The starting design is a 94-residue minibinder that rests its third and fourth helices against a mostly helical patch of a cyclic nucleotide-binding domain-containing protein from Oceanospirillaceae.

Target sequence: MLSKLDDSKLKLLAFTSRLVEYRAGDYLFYKDDPADDVYLIMQGEAEVMAKPDCDEESCTEKVVLTRTSGDLIGEMAVISKQGRSAAIRARDGLKVLRIEGDMFVKLLTSNSDVALDVMRQLSDKLAEAQETNNLLQRQLSTQVCGGP

Starting design: SILDLVGPSAYDEVKELLDTAELVEHGDLSKAERKAKIDYAISILDEIADKISADVYQYLAQKIFVAMLDSGFYDEADAFAEKAYDKVVEMRNS

Computed backbone of the complex, before any changes:
């Protein structure tokens, strides 16, 4: 995503954000938190965390996805005006551009190149979610049919 | 608040800039009136740039940028943001 933007667009992103570093294990936000900010990964990895459908206190969060350089984090909650859908945890010294949600929305409405790049990432994430759902449906079908 | 970071030599100007941007954001102004208010805010920022920190400058410049976007001055806002970022970098390196 960043390599598609000229120098002036990179300056725009830097102007509207601040660079923030996270240590491994730090949480950027938790599930159901208010959607205040959007994050663009500059370096490192962030883990999308989900807790299994389990009522036990001993159930631990699991990493379901990782996000890397060029990926947005938290944009869906800001765009949809809903709470965070998952917790996000930093890996290996994560560096991000942290953009206030109101500013992010203004960039989308005022800059078609930024809006298109965000739409491409959302489309990719939707395709990823669709593929995961298709895999899970196939697994459920084999379990219900119980083999032969 | 940002005013807590501003010395007495620029305090009134920073407050005036913020009030001007607030009026553009929330006021019932024509496009011509918005342009005049934005130009005024920019002139204040230029006048006080040497009296405020880079952080204060960036904050004020962002308020003007938002006022430009809210008013539909998109190309002007992009150009302003580039110049403002270059100024912030210069101020932080001095």
């Amino acid at each position: 995503m960043l390599s598609k933007l000229d120098d002036s667009k990179l300056k725009l992103l830097a102007f509207t954000s601040r660079l923030v570093e996270y240590r491994a294990g730090d949480y950027l936000f938790y599930k159901d938190d208010p959607a205040d900010d959007v994050y663009l990964i500059m370096q490192g990895e962030a883990e999308v965390m989900a807790k299994p459908d389990c009522d036990e206190e001993s159930c631990t969060e699991k990493v379901v996805l990782t996000r890397t350089s060029g990926d947005l984090i938290g944009e869906m909650a800001v765009i949809s005006k809903q709470g965070r859908s998952a917790a996000i945890r930093a890996r290996d010294g994560l560096k991000v551009l942290r953009i206030e949600g109101d500013m992010f929305v203004k960039l989308l409405t005022s800059n078609s190149d930024v809006a298109l790049d965000v739409m491409r990432q959302l489309s990719d994430k939707l395709a990823e979610a669709q593929e995961t759902n298709n895999l899970l449906q196939r697994q459920l079908s084999t379990q219900v049919c119980g083999g032969p | 608040s940002i005013l807590d970071l501003v010395g007495p030599s620029a305090y009134d100007e920073v407050k005036e800039l913020l009030d001007t941007a607030e009026l553009v954001e929330h006021g019932d102004l024509s496009k011509a009136e918005r342009k005049a208010k934005i130009d005024y805010a920019i002139s204040i920022l230029d006048e006080i740039a040497d009296k405020i920190s880079a952080d204060v400058y960036q904050y004020l410049a962002q308020k003007i940028f938002v006022a430009m976007l809210d008013s539909g001055f998109y190309d002007e806002a992009d150009a302003f943001a580039e110049k403002a970022y270059d100024k912030v970098v210069e101020m932080r390196n001095s």

The binder's Ala61, Gln62, Phe65, Ala81, Ala84 and Tyr85 surround the target's Phe15, while acidic binder residues pair with the target's Lys9, Lys11 and Lys106. All structures and outcomes here are predicted by a model, not measured in an experiment. Each design is made from, and compared with, the current lead, which at first is the starting design.

The binder's Leu69 and Tyr74 both lie against the target's Ser110. What does L69Y+Y74L do?

Prediction: The modelled interface deteriorates sharply, and the binder cannot be placed reliably. Swapping a branched side chain and a ring may spoil the fit near Ser110, though either mutation could be responsible.

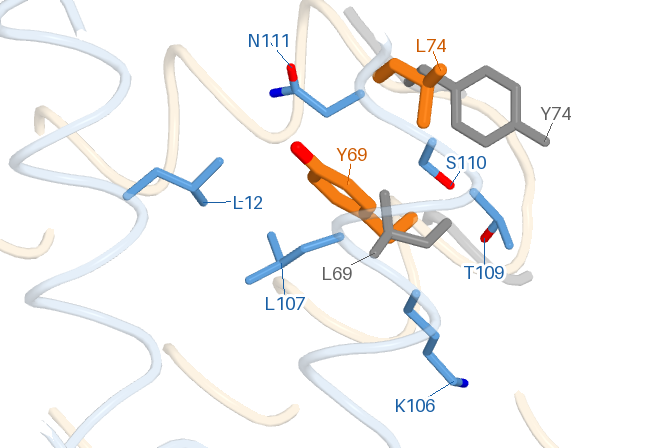
L69Y+Y74L is shown near the target's Lys106, Leu107 and Ser110, with old side chains gray, new ones orange and target residues blue. Each close-up shows one of several predicted models, with close polar atoms joined by dashes; only those that persist from model to model count as bonds in the text.

The binder's Val66 touches the target's Lys106. How does V66F fare?

Prediction: Predicted affinity decreases greatly, and no dependable binding mode emerges. A phenyl ring is probably too bulky for the space between helix 3 and the target.

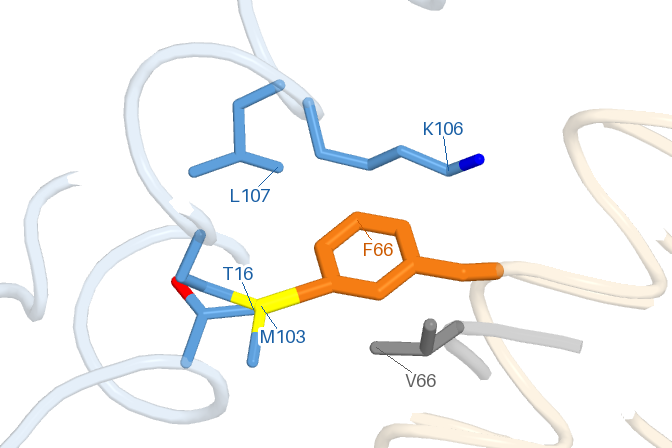
V66F appears beside the target's Thr16, Met103, Lys106 and Leu107.

The binder's Phe65 contacts the target's Leu12, Phe15, Thr16, Met103 and Leu107. Its Glu82 forms a salt bridge with the target's Lys11, touches Ser8 and lies near Asp7. What follows from F65I+E82L?

Prediction: This design is predicted to bind far more weakly, with its position uncertain. It gives up both an aromatic ring and a charge, and their costs cannot be separated.

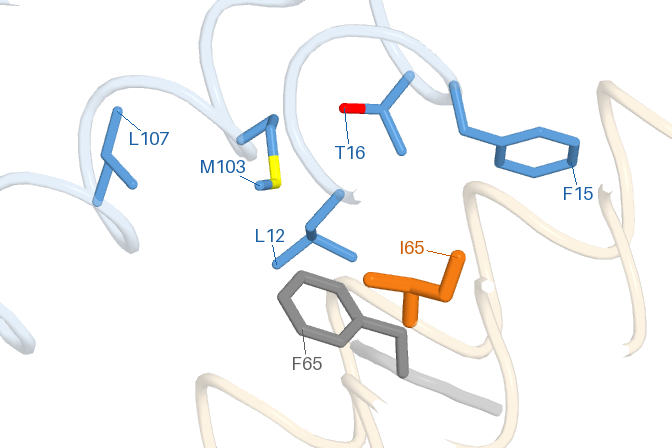
F65I is drawn among the target's Leu12, Phe15, Met103 and Leu107.

What if F65S alone changes the binder residue facing that largely nonpolar target patch?

Prediction: The modelled interface deteriorates severely, leaving no trustworthy arrangement. This single mutation shows that Phe65 matters, presumably because its ring covers hydrophobic surface that a small, polar serine cannot.

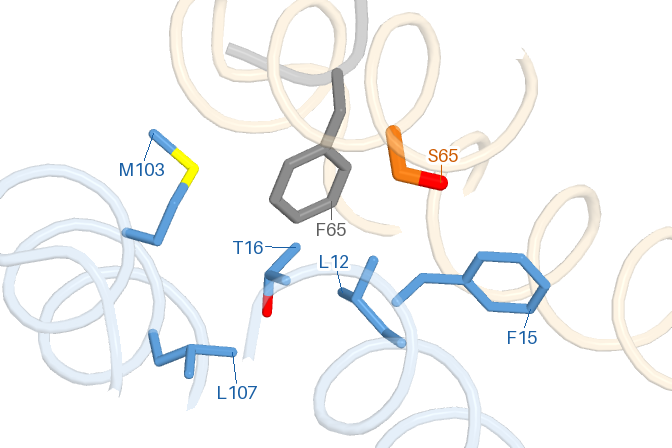
F65S is shown with the target's Phe15, Thr16, Met103 and Leu107.

The binder's Asp78 and Glu82 form salt bridges with the target's Lys9 and Lys11, respectively. What is the effect of D78A+E82Q?

Prediction: There is a large decrease in predicted affinity, and the binder finds no clear placement. Neutralizing both acids plausibly weakens the attraction between helix 4 and these lysines.

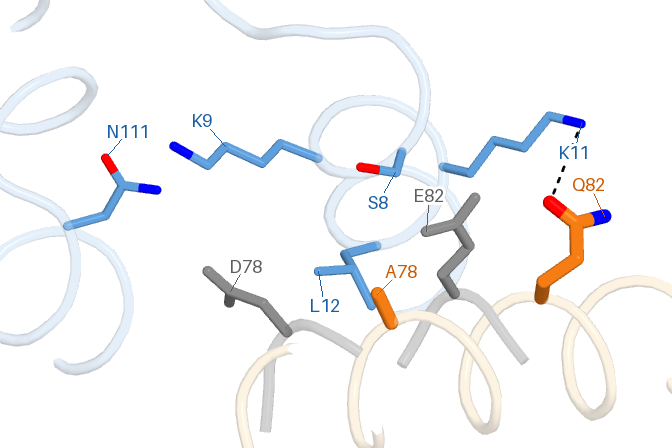
D78A+E82Q appears with the target's Ser8, Lys9, Lys11 and Leu12.

The binder's Asp70 pairs with the target's Lys106, and its Ala84 touches the target's Phe15. How does D70V+A84S compare with the current lead?

Prediction: It is predicted to bind much more weakly, and the geometry of the complex is unresolved. The cause could be the lost charge pair, a hydroxyl placed beside a nonpolar ring, or both.

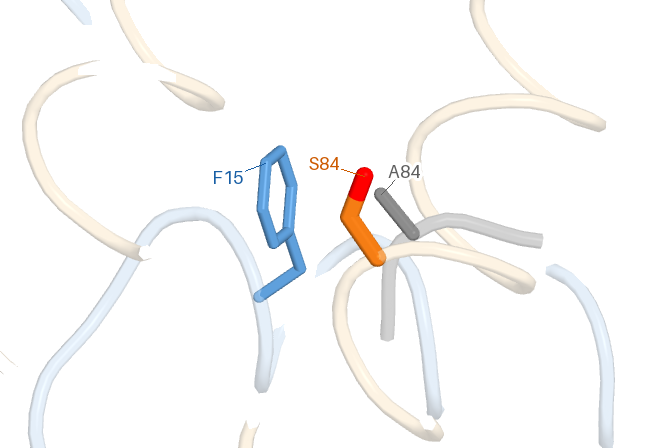
A84S is shown next to the target's Phe15.

The binder's Glu82 reaches the target's Ser8 and Lys11, with the target's Asp7 close by. What happens when E82D shortens it?

Prediction: Predicted affinity increases, and this design becomes the current lead. Asp82 keeps the Lys11 salt bridge but no longer touches Ser8 or approaches Asp7. Elsewhere, the binder's Gln58 gains a hydrogen bond to the backbone of the target's Ala14. The shorter acid probably preserves the attraction while easing repulsion between like charges.

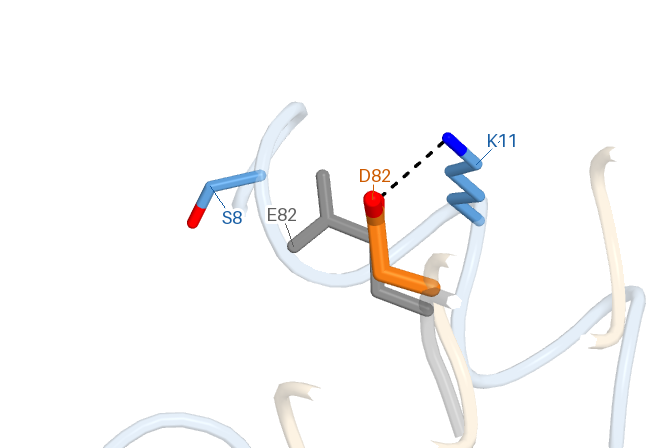
E82D is drawn with the target's Ser8 and Lys11.

The binder's Phe65 spans the target's nonpolar patch, including Phe15, which the binder's Ala81 also touches. What does F65M+A81M bring?

Prediction: The modelled interface deteriorates greatly, with no reliable docking. A flexible methionine may replace the flat ring poorly at position 65, while the other may crowd Phe15.

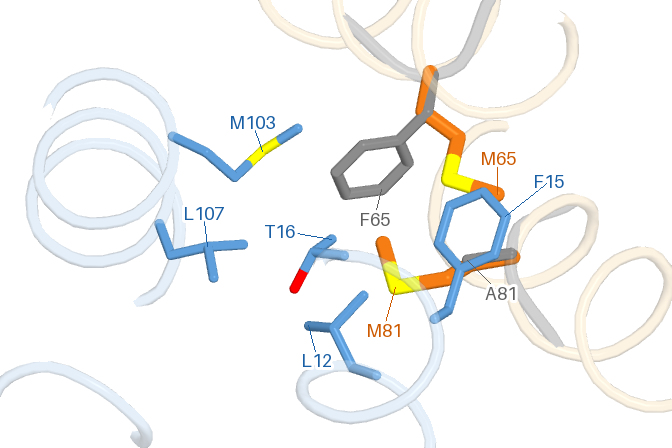
F65M+A81M is overlaid on the earlier design's pose, near the target's Leu12, Phe15 and Met103.

The binder's Gln58 hydrogen-bonds to the target backbone at Ala14, Phe15 and Ser17. Its Val66 now touches the target's Met103 and Lys106. How does Q58H+V66G perform?

Prediction: The design is predicted to bind more tightly, so both mutations join E82D in the current lead. His58 keeps the backbone bond to Phe15 and also leans against that residue, whereas Gly66 only grazes Met103 and Lys106.

Neighboring binder residues adjust. Gln62 stops resting against Phe15 and gains a bond to the Ser17 backbone, Lys63 forms a salt bridge with the target's Glu100, and Leu69 reaches Lys106. Less bulk at position 66 may let helix 3 settle better, which would fit the V66F result, but neither mutation is tested alone.

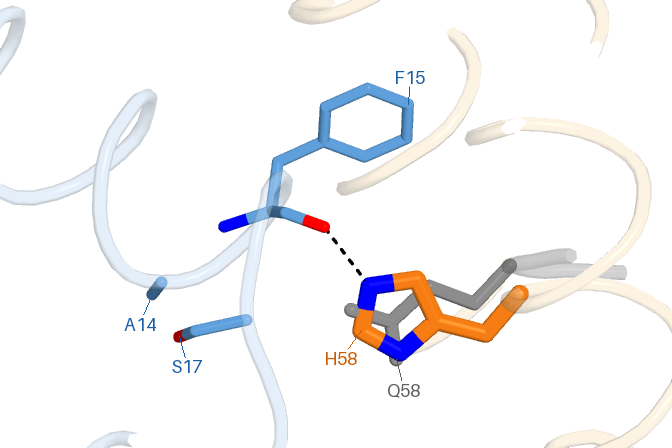
Q58H appears beside the target's Ala14, Phe15 and Ser17.

The binder's Phe65 and Ala84 both meet the target's Phe15, and Phe65 extends toward the target's Met103 and Leu107. What comes of F65E+A84T?

Prediction: Predicted affinity decreases steeply, and the binder's location is in doubt. Burying a carboxylate among nonpolar side chains is probably costly, and threonine may add crowding.

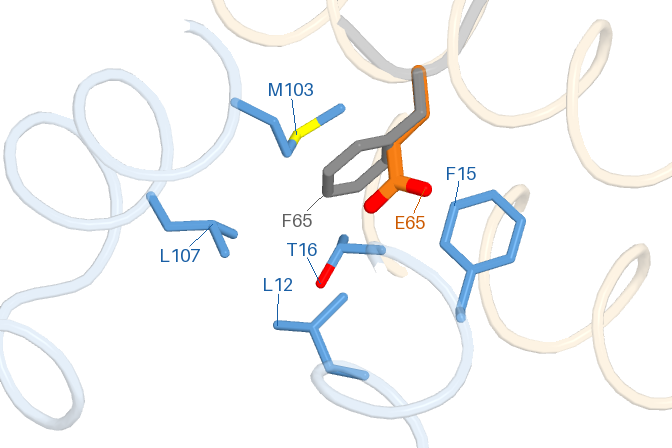
F65E is superimposed on the earlier design's pose, among the target's Phe15, Met103 and Leu107.

The binder's Gln62 hydrogen-bonds to the target backbone at Phe15 and Ser17, and its Tyr74 touches the target's Ser110. What does Q62T+Y74L change?

Prediction: The modelled interface deteriorates. Thr62 contacts Phe15 without making those hydrogen bonds, and Leu74 scarcely reaches Ser110. Both replacements seem too short to maintain the earlier interactions, though their shares of the loss are unknown.

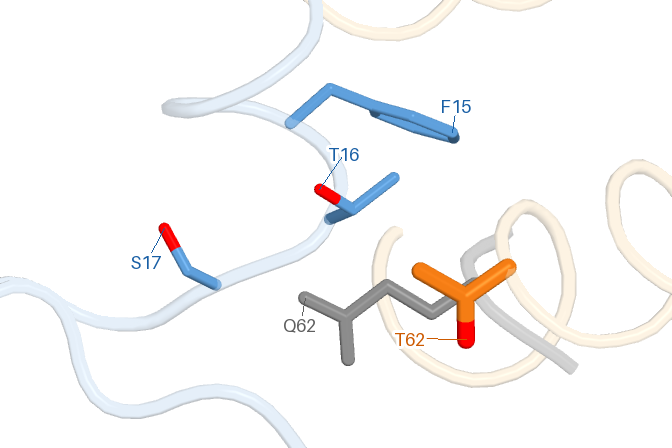
Q62T is shown with the target's Phe15, Thr16 and Ser17.

The binder's Ala81 sits against the target's Phe15. What is expected of A81I?

Prediction: This design is predicted to bind far more weakly. Ile81 touches the target's Leu12 as well as Phe15, while the binder's Gln62 comes to rest on Phe15 and loses its bond to the target's Ser17 backbone. The contacts alone do not explain so large a loss. The branched side chain may nudge the binder out of a close fit.

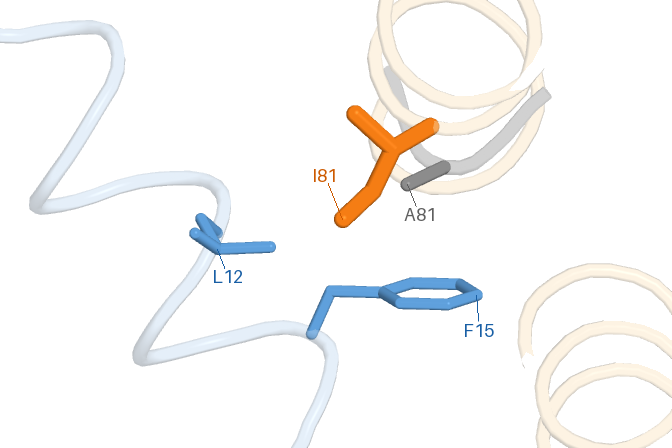
A81I is drawn beside the target's Leu12 and Phe15.

The binder's His58 and Ala61 both touch the target's Phe15, and His58 also bonds to its backbone. How does H58F+A61M turn out?

Prediction: The modelled interface deteriorates drastically, and no credible complex results. Phenylalanine cannot supply histidine's side-chain hydrogen bond, and methionine may overfill alanine's space. Either could account for the loss.

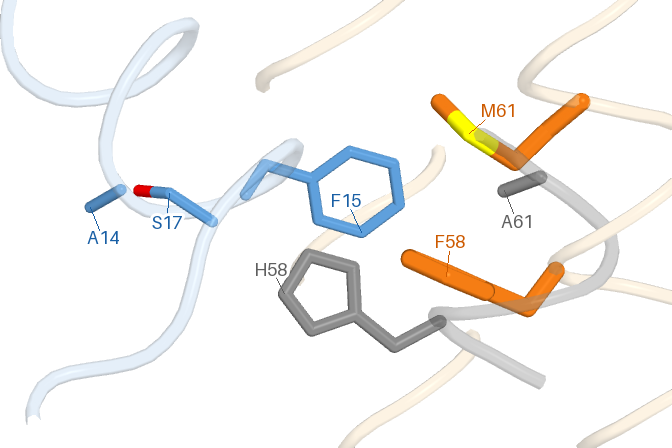
H58F+A61M appears with the target's Ala14, Phe15 and Ser17.

The binder's Gln62 bonds to the target backbone at Phe15 and Ser17, a helical turn from where its Phe65 covers the nonpolar patch. What about Q62Y+F65R?

Prediction: Predicted affinity decreases by a wide margin, with no settled orientation. A charged arginine probably suits the patch poorly, so the result says little about tyrosine at position 62.

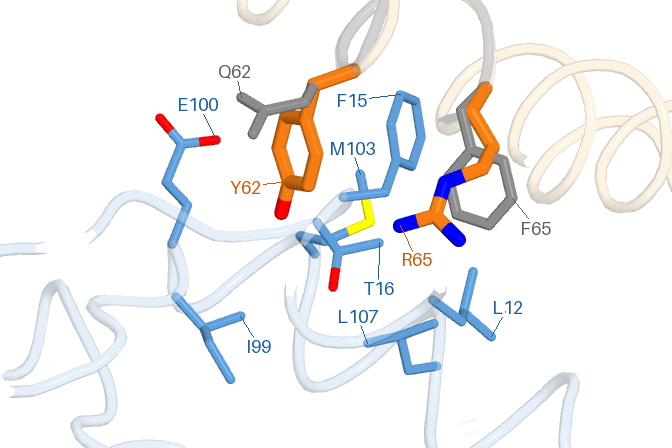
Q62Y+F65R is laid over the earlier design's pose, near the target's Phe15, Thr16, Glu100 and Met103.

The binder's Leu69 touches the target's Lys106 and Ser110, and its Tyr85 lies along the target's Lys11, Ala14 and Phe15. What results from L69N+Y85V?

Prediction: The binder is predicted to bind much more weakly and cannot be positioned with confidence. Polar asparagine and short valine probably sacrifice nonpolar contact on both helices, in unknown proportions.

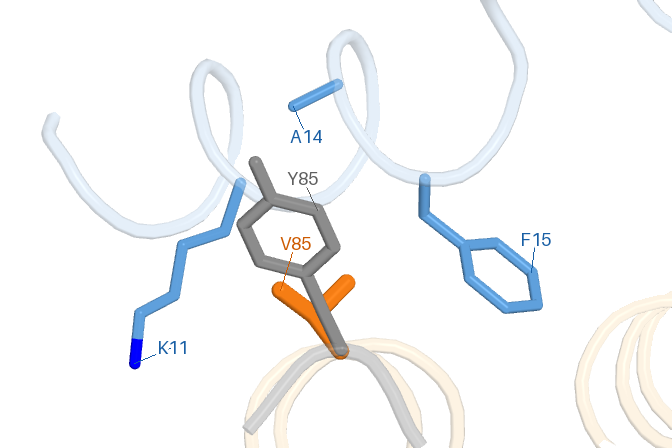
Y85V is shown against the target's Lys11, Ala14 and Phe15.

In the current lead, Gln62 bonds to the target backbone at Phe15 and Ser17, while Asp78 no longer has a consistent target partner. What does Q62W+D78Y do?

Prediction: The modelled interface improves, and both mutations are carried into the current lead. Trp62 lies against the target's Thr16, Glu100 and Met103. Tyr78 contacts the target's Leu12, Leu107, Ser110 and Asn111, and hydrogen-bonds to Ser110.

Gln62's backbone bonds disappear, the binder's Lys63 loses its salt bridge with Glu100, and its Phe65 no longer touches Leu12. The surface covered by the new rings apparently outweighs these losses, although the credit belongs to the pair.

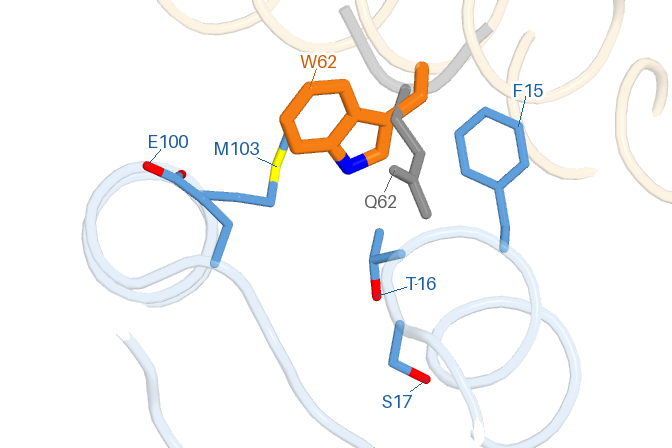
Q62W is drawn with the target's Phe15, Thr16, Ser17, Glu100 and Met103.

The binder's His58 touches the target's Phe15 and bonds to its backbone, while the binder's Phe65 meets the target's Phe15, Thr16, Met103 and Leu107. How does H58W+F65L fare?

Prediction: Predicted affinity decreases sharply, and the binding mode becomes uncertain. Leucine is hydrophobic but may not fill the space as a ring does, and tryptophan may be too large at position 58.

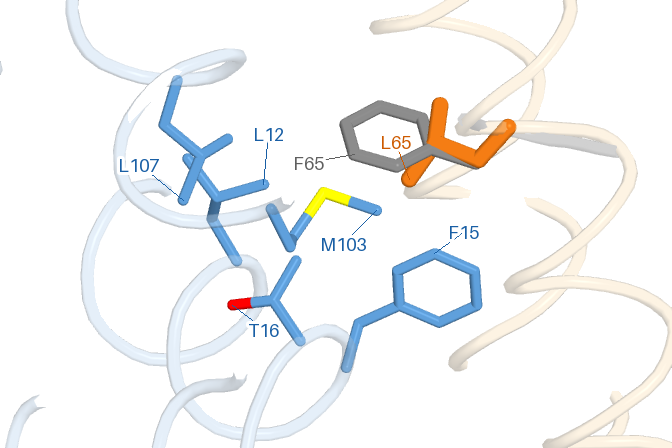
F65L is overlaid on the earlier design's pose, among the target's Phe15, Thr16, Met103 and Leu107.

The best design overall carries Q58H+Q62W+V66G+D78Y+E82D. It is predicted to bind far more tightly than the starting design, and its interface is modelled with confidence.

Final design: SILDLVGPSAYDEVKELLDTAELVEHGDLSKAERKAKIDYAISILDEIADKISADVYHYLAWKIFGAMLDSGFYDEAYAFADKAYDKVVEMRNS

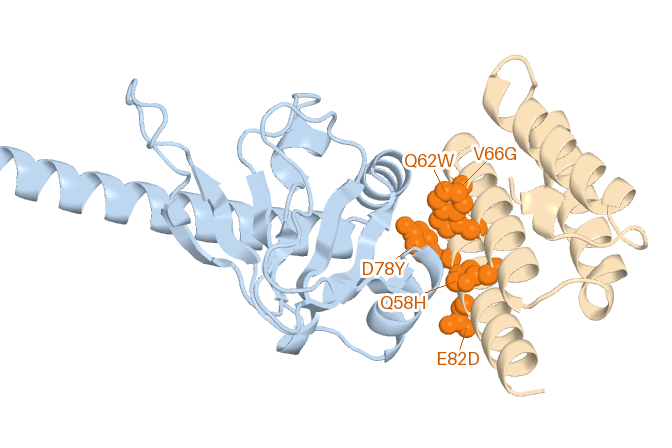
The whole final complex shows the target in pale blue and the binder in pale orange, with side chains that differ from the start as orange spheres.

The predictions favor a binder that encloses the target's Phe15 and covers the adjacent surface at Thr16, Met103 and Leu107. On the binder, this means phenylalanine at position 65, since every design replacing it fares far worse, although only serine is tested alone. The binder's His58 and Tyr85 and its alanines at 61, 81 and 84 complete the enclosure, with the clearest case for a small side chain at 81.

Around this core, the predictions favor the binder's Trp62 together with Tyr78, and Gly66 together with His58. Its Leu69 and Tyr74 cover the target's Lys106 and Ser110. Acids suit the target's lysines, with the binder's Asp70 facing Lys106 and its Asp82 and Asp86 facing Lys11, and aspartate is preferred to glutamate at 82. The predictions argue against added bulk at binder positions 66 and 81, against losing the ring at 65 and, less certainly because the mutations come in pairs, against removing the charge at 70 or 82.